A binder for this site on a cyanobacterial ABM domain-containing protein had to cope with mixed chemistry. Across the helices and strands, aromatic and aliphatic side chains lay next to glutamates, lysines and arginine, so covering the greasy surface risked burying a charge without a partner. All the effects below were evaluated at the interface of computer-predicted structures, and none was measured.

Target sequence: MVIELLKCKVDPDLREQYLQLDAEVWTKALAECPGFLGKEVWLNPQETSEVILVIRWATKEQWKAIPDEFLNRIEQLFLQQMGRTYKIVESAEYQVYGDRLFP

Starting nanobody: QVQLVESGGGLVQAGGSLRLSCAASGSLSNVLEVGWYRQAPGKQRELVAAILRYGATNYADSVKGRFTLSRDNAKNTVYLQMNSLKPEDTAVYYCNVGLNGEYWGQGTQVTVSS

Predicted structure:
């Protein structure tokens, strides 16, 4: 399992709009992709401009097999509605270590 | 901290071509958008062309078909090929990374004579 982490900075006045549109445009589209396992959004109570997107992929190969044309189309739809009101300040990939399960 | 260096500006006759380069000190692979903006004297800075992280390009209507934006990730450099230049293209051209102009270059002057 591979984690895609995106740390975003969003105008606090537009955060609800950003979150709603992220779910309707990005999450809905990614949920149709092979290997998508889920997505959650982390909010920082002490920094209201911070939005962290955590996306779980079954394998890196499935994640990276998504065509750039598909990703570009979704991003342009999102940008058309959000404009230049947010930015990605960090993009990271993590491998999940271990196969241990807690009872 | 990302530093940007624009180059390739100069004086050119109408109908000529120039290629602008924007070299970054850090990786551009983590930014949502890399863009070229321009500002003529007494005018507001305007978007000319942008390239998104997955390769989509966006051009201002006034330059569409004449300007081509490309990225070389191995060199952390974005290029703006400007063809069929007009006197109206005269401006200082700025490279920018990140939305809303968080990181800017110093600018490079493009002057198009009639």
């Amino acid at each position: 399992m591979v984690i895609e982490l995106l740390k975003c900075k969003v105008d606090p006045d537009l955060r609800e709009q950003y979150l709603q549109l992220d779910a309707e445009v990005w999450t809905k589209a990614l949920a149709e992709c092979p290997g998508f396992l889920g997505k959650e959004v982390w909010l920082n109570p002490q920094e209201t401009s911070e939005v962290i997107l955590v996306i779980r992929w079954a394998t890196k190969e499935q994640w990276k097999a998504i065509p750039d044309e598909f990703l570009n189309r979704i991003e342009q739809l999102f940008l058309q509605q959000m404009g230049r009101t947010y930015k990605i300040v960090e993009s990271a990939e993590y491998q999940v270590y271990g196969d241990r399960l807690f009872p | 901290q990302v530093q940007l260096v624009e180059s390739g500006g100069g004086l050119v006759q109408a109908g000529g071509s120039l290629r602008l380069s924007c070299a970054a000190s850090g990786s551009l692979s983590n930014v949502l958008e890399v863009g070229w903006y321009r500002q003529a004297p007494g005018k507001q800075r305007e978007l000319v062309a942008a390239i998104l992280r997955y390769g989509a390009t966006n051009y201002a209507d006034s330059v569409k078909g004449r300007f081509t934006l490309s990225r070389d990730n191995a060199k952390n450099t974005v290029y703006l090929q400007m063809n069929s230049l007009k006197p109206e293209d005269t401006a200082v051209y700025y490279c920018n990374v990140g939305l809303n102009g968080e990181y800017w270059g110093q600018g490079t002057q493009v002057t198009v004579s009639s």

Numbering runs sequentially along each chain, without an antibody scheme. At the start, the nanobody's CDR2 lay against the target helix carrying Leu71, Asn72, Glu75 and Leu79, while CDR1 and CDR3 reached target residues from Arg84 to Ile88. Each mutant was built on the current lead and compared with it.

## Mutant 1: position 32

Glycine in place of Leu32 in CDR1 gave a large predicted gain and became the current lead. The leucine had rested against target Glu75, Tyr86 and Ile88, whereas glycine made no lasting contact. The nanobody shifted: its Arg53 moved its salt bridge from target Glu75 to Glu4, and both Arg53 and Tyr54 gained backbone hydrogen bonds to Glu75, although Ala56 lost touch with target Asn72. Removing the side chain probably let CDR2 settle more favorably.

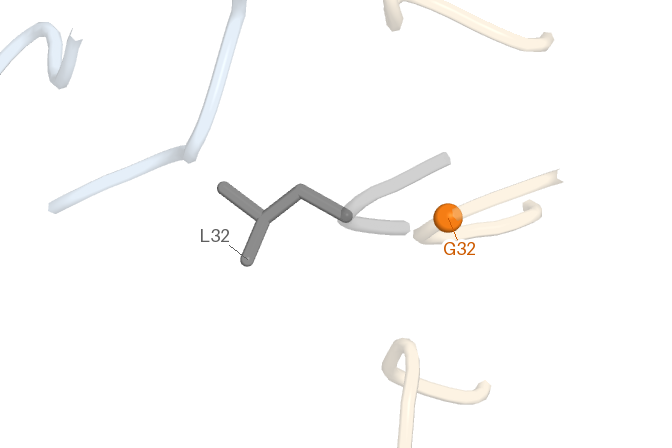
Glycine in place of Leu32, with the old side chain gray, the new residue orange and no target residue (blue in the close-ups) near enough to draw. These views use one predicted model apiece and draw its polar contacts as dashes; the discussion ignores those that don't recur across predictions.

## Mutant 2: position 58

With tyrosine in place of Asn58 in CDR2, the design came out ahead in the prediction and took over as the current lead. Asparagine had touched target Leu79 and Arg84, and tyrosine kept only Arg84. An aromatic ring can lie favorably against an arginine, but the contacts alone did not account for the gain.

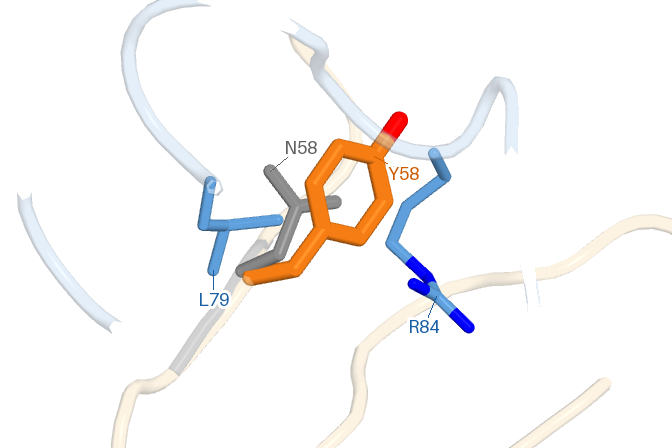
Tyrosine in place of Asn58, with target Leu79 and Arg84.

## Mutant 3: positions 31, 56 and 101

Alanine in place of Val31, serine in place of Ala56 and arginine in place of Gly101 were together expected to enhance affinity, and all were carried forward. Ser56 kept the alanine's packing and backbone bond to target Glu75, gave up Gln76 and added hydrogen bonds to Asn72 and Glu75. Ala31 only grazed target Ser91, as Arg101 did Val89 and Glu90.

Elsewhere, binder Asn30 gained hydrogen bonds to target Lys64 and Ser91, and binder Tyr37 to Lys87, while binder Leu99 lost its packing along the strand. A small hydroxyl plausibly suited the polar helix face, but no single mutation could be credited.

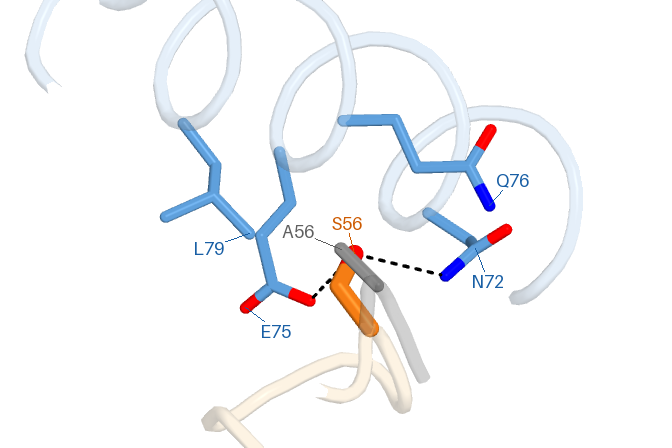
Serine in place of Ala56, with target Asn72, Glu75, Gln76 and Leu79.

## Mutant 4: position 58

Asparagine in place of Tyr58, a reversion, left the prediction essentially unchanged, so the current lead kept tyrosine. Either residue leaned on target Arg84, and binder Glu33 and Tyr37 now packed against target Lys87. The ring's earlier advantage apparently depended on the surrounding sequence.

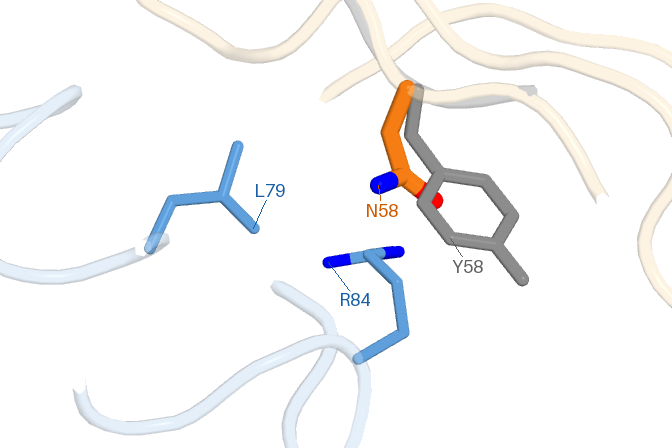
Asparagine in place of Tyr58, with target Leu79 and Arg84.

## Mutant 5: position 101

Glutamine in place of Arg101 in CDR3 brought neither a predicted gain nor a loss and was not adopted. Both side chains merely brushed target Val89 and Glu90, suggesting that the positive charge contributed little despite the nearby glutamate.

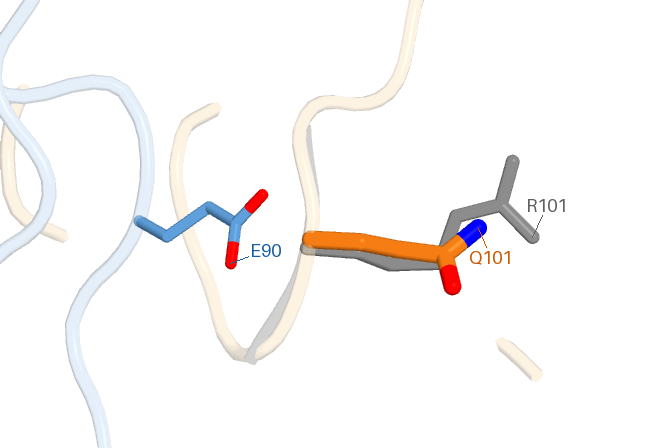
Glutamine in place of Arg101, with target Glu90.

## Mutant 6: positions 31, 56 and 96

Threonine in place of Ala31, proline in place of Ser56 and serine in place of Asn96 came out far behind in the prediction. The complex could not be modelled reliably, leaving the new contacts unknown. Proline lacks both the hydroxyl and the backbone NH of Ser56, which had bonded to target Asn72 and Glu75, and serine might not reach target Lys87 as Asn96 had. Neither explanation was isolated.

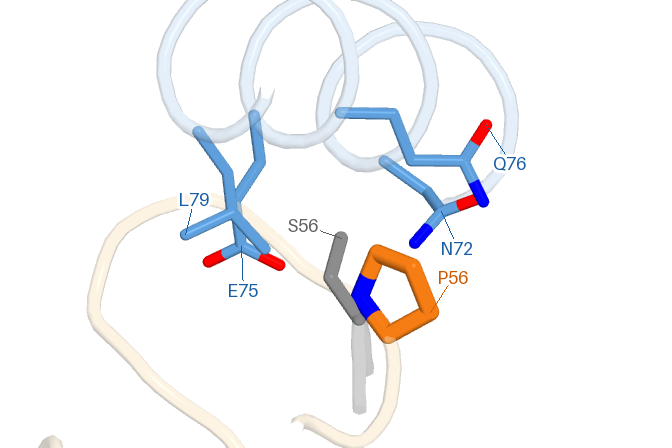
Proline in place of Ser56, laid onto the earlier pose with target Asn72, Glu75, Gln76 and Leu79.

## Mutant 7: position 55

Valine in place of Gly55 was predicted to destabilize the complex greatly. Glycine had made a backbone hydrogen bond to target Glu75, while valine lay against Asp68 instead, and neighboring Tyr54 lost its backbone bond to target Asn72. A branched side chain probably disturbed the loop shape that presented the CDR2 backbone to the helix.

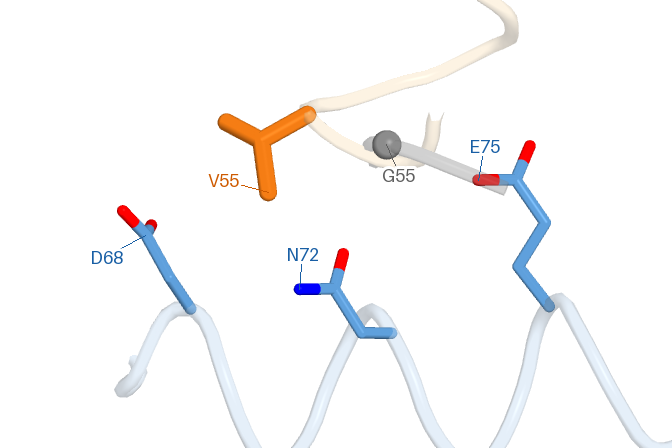
Valine in place of Gly55, with target Asp68, Asn72 and Glu75.

## Mutant 8: position 56

Arginine in place of Ser56 was expected to make a much weaker binder. It formed a salt bridge with target Asp68 and touched Leu71, but the serine's bonds to Asn72 and Glu75 disappeared. The nanobody moved, and its Leu52 left target Leu79. The new charge pair seemingly could not make up for the close fit of a small residue.

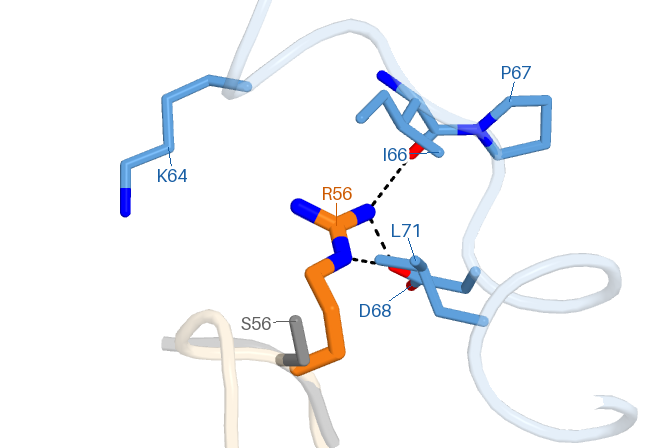
Arginine in place of Ser56, with target Lys64, Asp68 and Leu71 among the residues drawn.

## Mutant 9: positions 31, 52 and 54

Proline in place of Ala31, asparagine in place of Leu52 and tryptophan in place of Tyr54 produced a large predicted loss. No trustworthy binding geometry emerged. Leu52 had covered target Glu75 and Leu79, and Tyr54 had nestled against Trp26, Leu71 and Glu75. Lost hydrophobic contact, an oversized ring or a stiffened CDR1 could each have contributed.

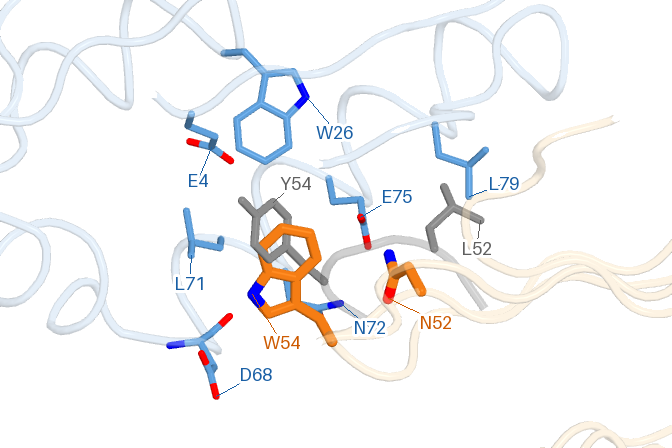
Tryptophan in place of Tyr54 and asparagine in place of Leu52, laid onto the earlier pose with target Trp26, Leu71, Glu75 and Leu79.

## Mutant 10: positions 52, 99 and 100

Glycine in place of Leu52, aspartate in place of Leu99 and glycine in place of Asn100 were expected to reduce affinity sharply. Gly52 lost target Leu79 and scarcely reached Glu75. Asp99 gained a salt bridge to target Lys9 and a backbone bond to Lys87, but gave up the main-chain pairing with Ser91. Position 100 stayed peripheral. With binder Ser56 and Asn96 also losing hydrogen bonds, the damage seemed spread across the loops.

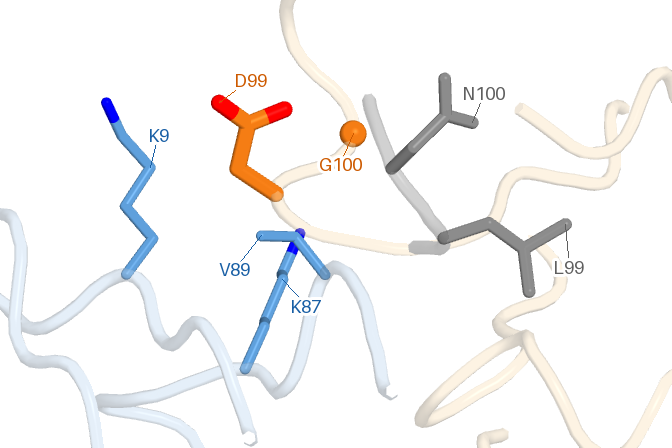
Aspartate in place of Leu99 and glycine in place of Asn100, with target Lys9, Lys87 and Val89.

## Mutant 11: position 54

The prediction put leucine in place of Tyr54 far behind the current lead. Leucine still touched target Trp26, Leu71 and Glu75, yet the backbone hydrogen bonds to Asn72 and Glu75 were gone, as were bonds from binder Asn30 and Arg53 to target Ser91. Hydrophobicity alone appeared insufficient, perhaps because the tyrosine's shape also positioned the loop.

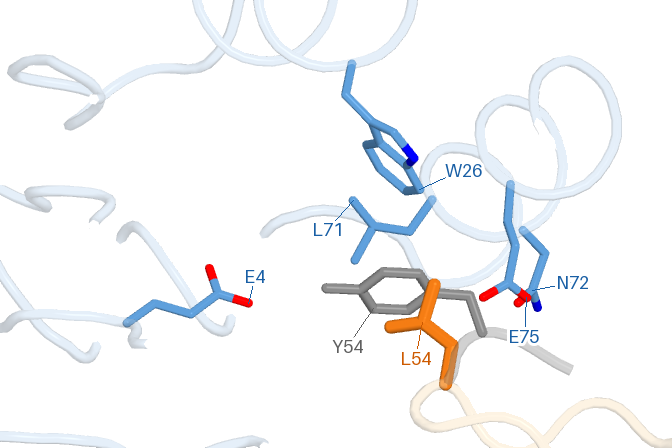
Leucine in place of Tyr54, with target Glu4, Trp26, Leu71, Asn72 and Glu75.

## Mutant 12: positions 52, 56 and 102

Asparagine in place of Leu52, threonine in place of Ser56 and isoleucine in place of Glu102 made what was expected to be a far weaker binder. Its placement was too uncertain to read contacts from. Isoleucine could not keep Glu102's salt bridge to target Lys87, asparagine was a polar substitute beside target Leu79, and threonine added bulk at the helix, but their effects could not be separated.

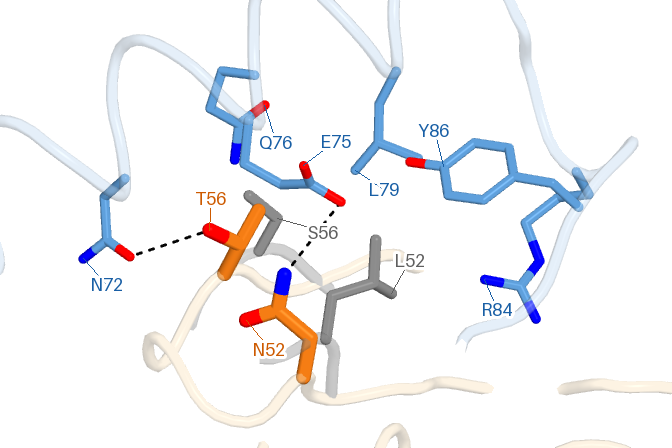
Threonine in place of Ser56 and asparagine in place of Leu52, with target Asn72, Glu75 and Leu79 among the residues drawn.

## Mutant 13: position 52

Tyrosine in place of Leu52 came out about level in the prediction, and the current lead retained leucine. The ring kept target Glu75 and Leu79, extended to Tyr86 and Ile88, and hydrogen-bonded to Arg84, while binder Asn30 lost its bond to target Lys64. There was apparently room for a larger residue, though the extra contacts brought no net benefit.

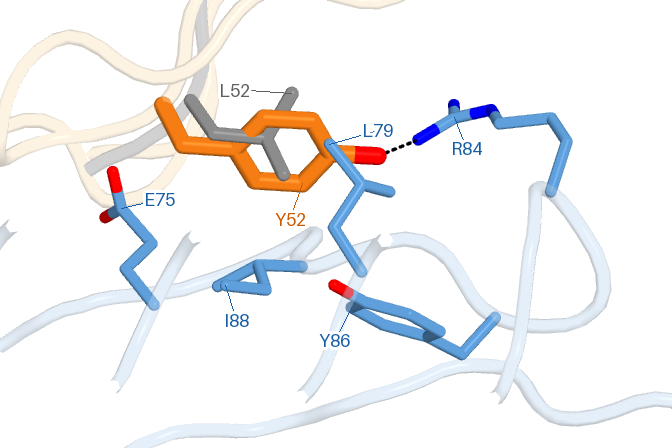
Tyrosine in place of Leu52, with target Glu75, Leu79, Arg84, Tyr86 and Ile88.

## Mutant 14: positions 30, 55 and 99

A large predicted loss followed from serine in place of Asn30, aspartate in place of Gly55 and methionine in place of Leu99. Ser30 bonded to the backbone of target Ser91 but not to Lys64, and Met99 paired with target Val89 instead of Ser91. Asp55 lost the backbone bond to target Glu75 and only skimmed Asn72, while binder Arg53 switched its salt bridge from Glu4 back to Glu75. This fitted a preference for glycine at 55 without isolating it.

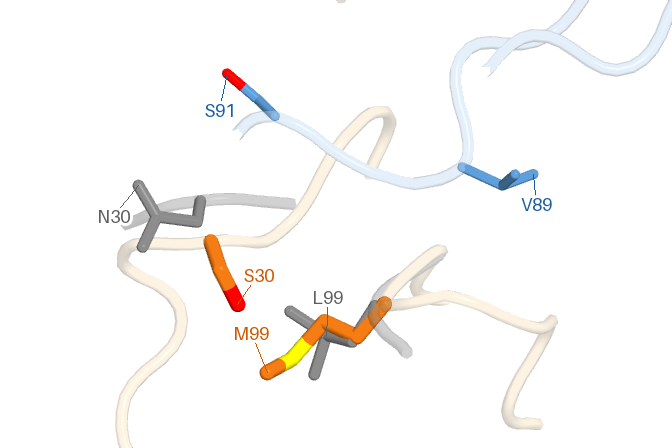
Methionine in place of Leu99 and serine in place of Asn30, with target Val89 and Ser91.

## Mutant 15: position 96

Isoleucine in place of Asn96 in CDR3 was predicted to be strongly destabilizing. Asparagine had hydrogen-bonded to target Lys87, whereas isoleucine found no stable partner, and binder Tyr37 also lost its bond to that lysine. The charged amine probably needed polar acceptors around it.

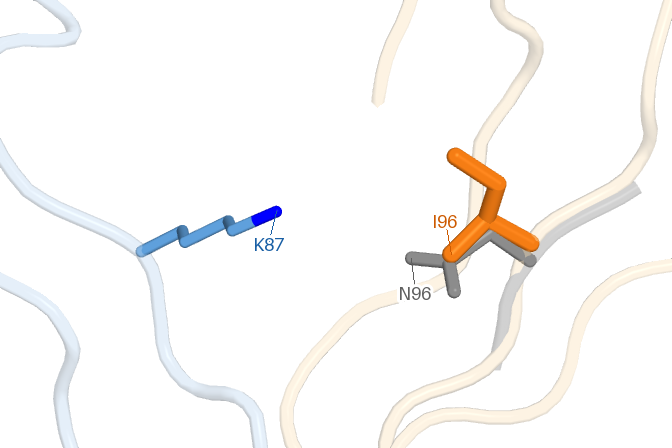
Isoleucine in place of Asn96, with target Lys87.

## Mutant 16: position 54

With arginine in place of Tyr54, affinity was expected to fall steeply. Arginine formed a salt bridge with target Glu4 and lay against target Trp26, Leu30 and Leu71, but the nanobody shifted and the backbone bonds to Asn72 and Glu75 vanished. As with leucine, occupying the hydrophobic patch did not seem enough without those bonds.

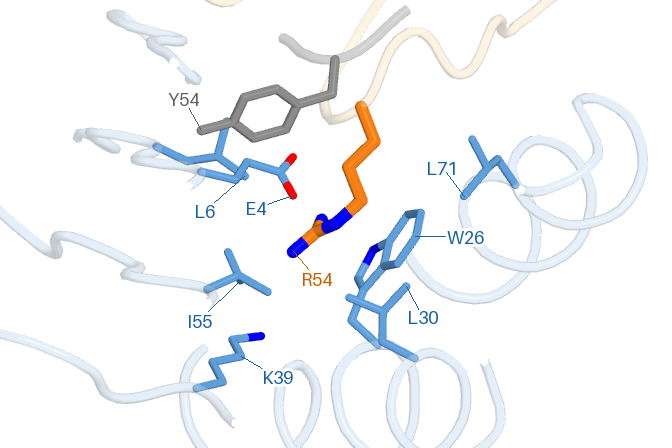
Arginine in place of Tyr54, with target Glu4, Trp26, Leu30 and Leu71 among the residues drawn.

## Mutant 17: positions 54, 55 and 100

Leucine in place of Tyr54, phenylalanine in place of Gly55 and serine in place of Asn100 fell far behind in the prediction. In a shifted pose, Leu54 moved to target Trp63 and the stretch from Ser91 to Glu93, and Phe55 to Lys60, Trp63 and Lys64. Ser100 gained a main-chain bond to target Val89. The CDR2 tip had abandoned Asn72 and Glu75, consistent with the single mutations at 54 and 55.

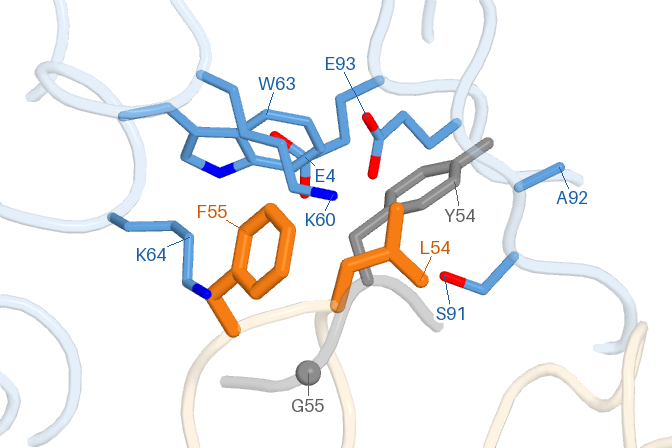
Leucine in place of Tyr54 and phenylalanine in place of Gly55, with target Lys60, Trp63, Lys64 and Ser91 among the residues drawn.

## Mutant 18: position 96

Arginine in place of Asn96 was expected to weaken binding substantially. It bonded to the backbone of target Ile88 but put a positive charge beside Lys87, which lost its hydrogen bonds from binder positions 96 and 37. Like isoleucine, arginine offered the lysine no side-chain acceptor, and repulsion probably added to the cost.

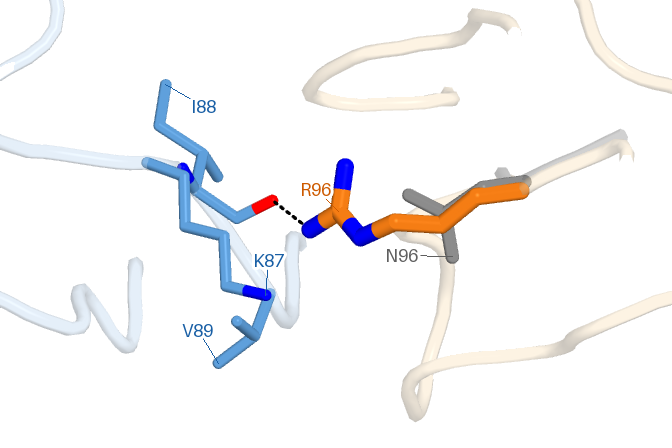
Arginine in place of Asn96, with target Lys87, Ile88 and Val89.

## What the predictions favored

The best design was mutant 3, carrying Ala31, Gly32, Ser56, Tyr58 and Arg101. It had a confidently modelled interface and was expected to be a much stronger binder than the starting nanobody.

Final sequence: QVQLVESGGGLVQAGGSLRLSCAASGSLSNAGEVGWYRQAPGKQRELVAAILRYGSTYYADSVKGRFTLSRDNAKNTVYLQMNSLKPEDTAVYYCNVGLNREYWGQGTQVTVSS

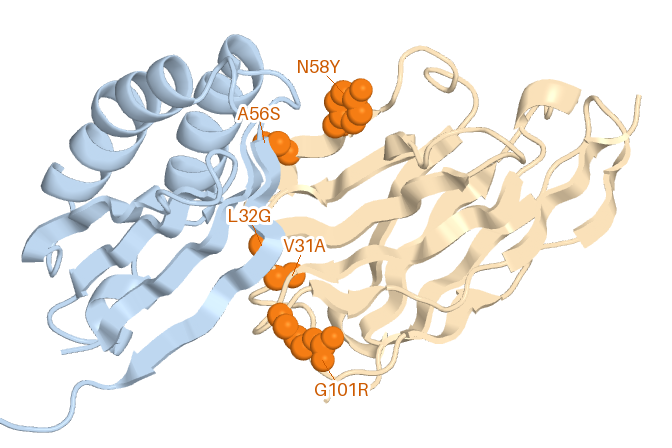
The final complex, with the target pale blue, the binder pale orange and side chains that differ from the start as orange spheres.

The predictions favored a CDR2 whose backbone bonded closely to target Asn72 and Glu75. That went with glycine at binder position 32, tyrosine at 54 against target Trp26 and Leu71, glycine at 55 and a small polar serine at 56. Leucine or tyrosine at 52 covered target Leu79. Binder Arg53, paired with target Glu4, and Asn30, bonded to Lys64 and Ser91, were also part of this interface, though neither was tested alone.

Around the target's positive charges, the models favored acids and hydrogen-bond acceptors: binder Glu33 for Arg84, and Tyr37, Asn96 and Glu102 for Lys87. Binder Leu99 added main-chain pairing with target Ser91, while positions 58 and 101 tolerated the alternatives tried in the final background.

The predictions argued against side chains at 55, a long residue at 56, leucine or arginine at 54, and a hydrophobic or positive residue at 96. New salt bridges did not rescue any design that lost the CDR2 hydrogen bonds to the helix.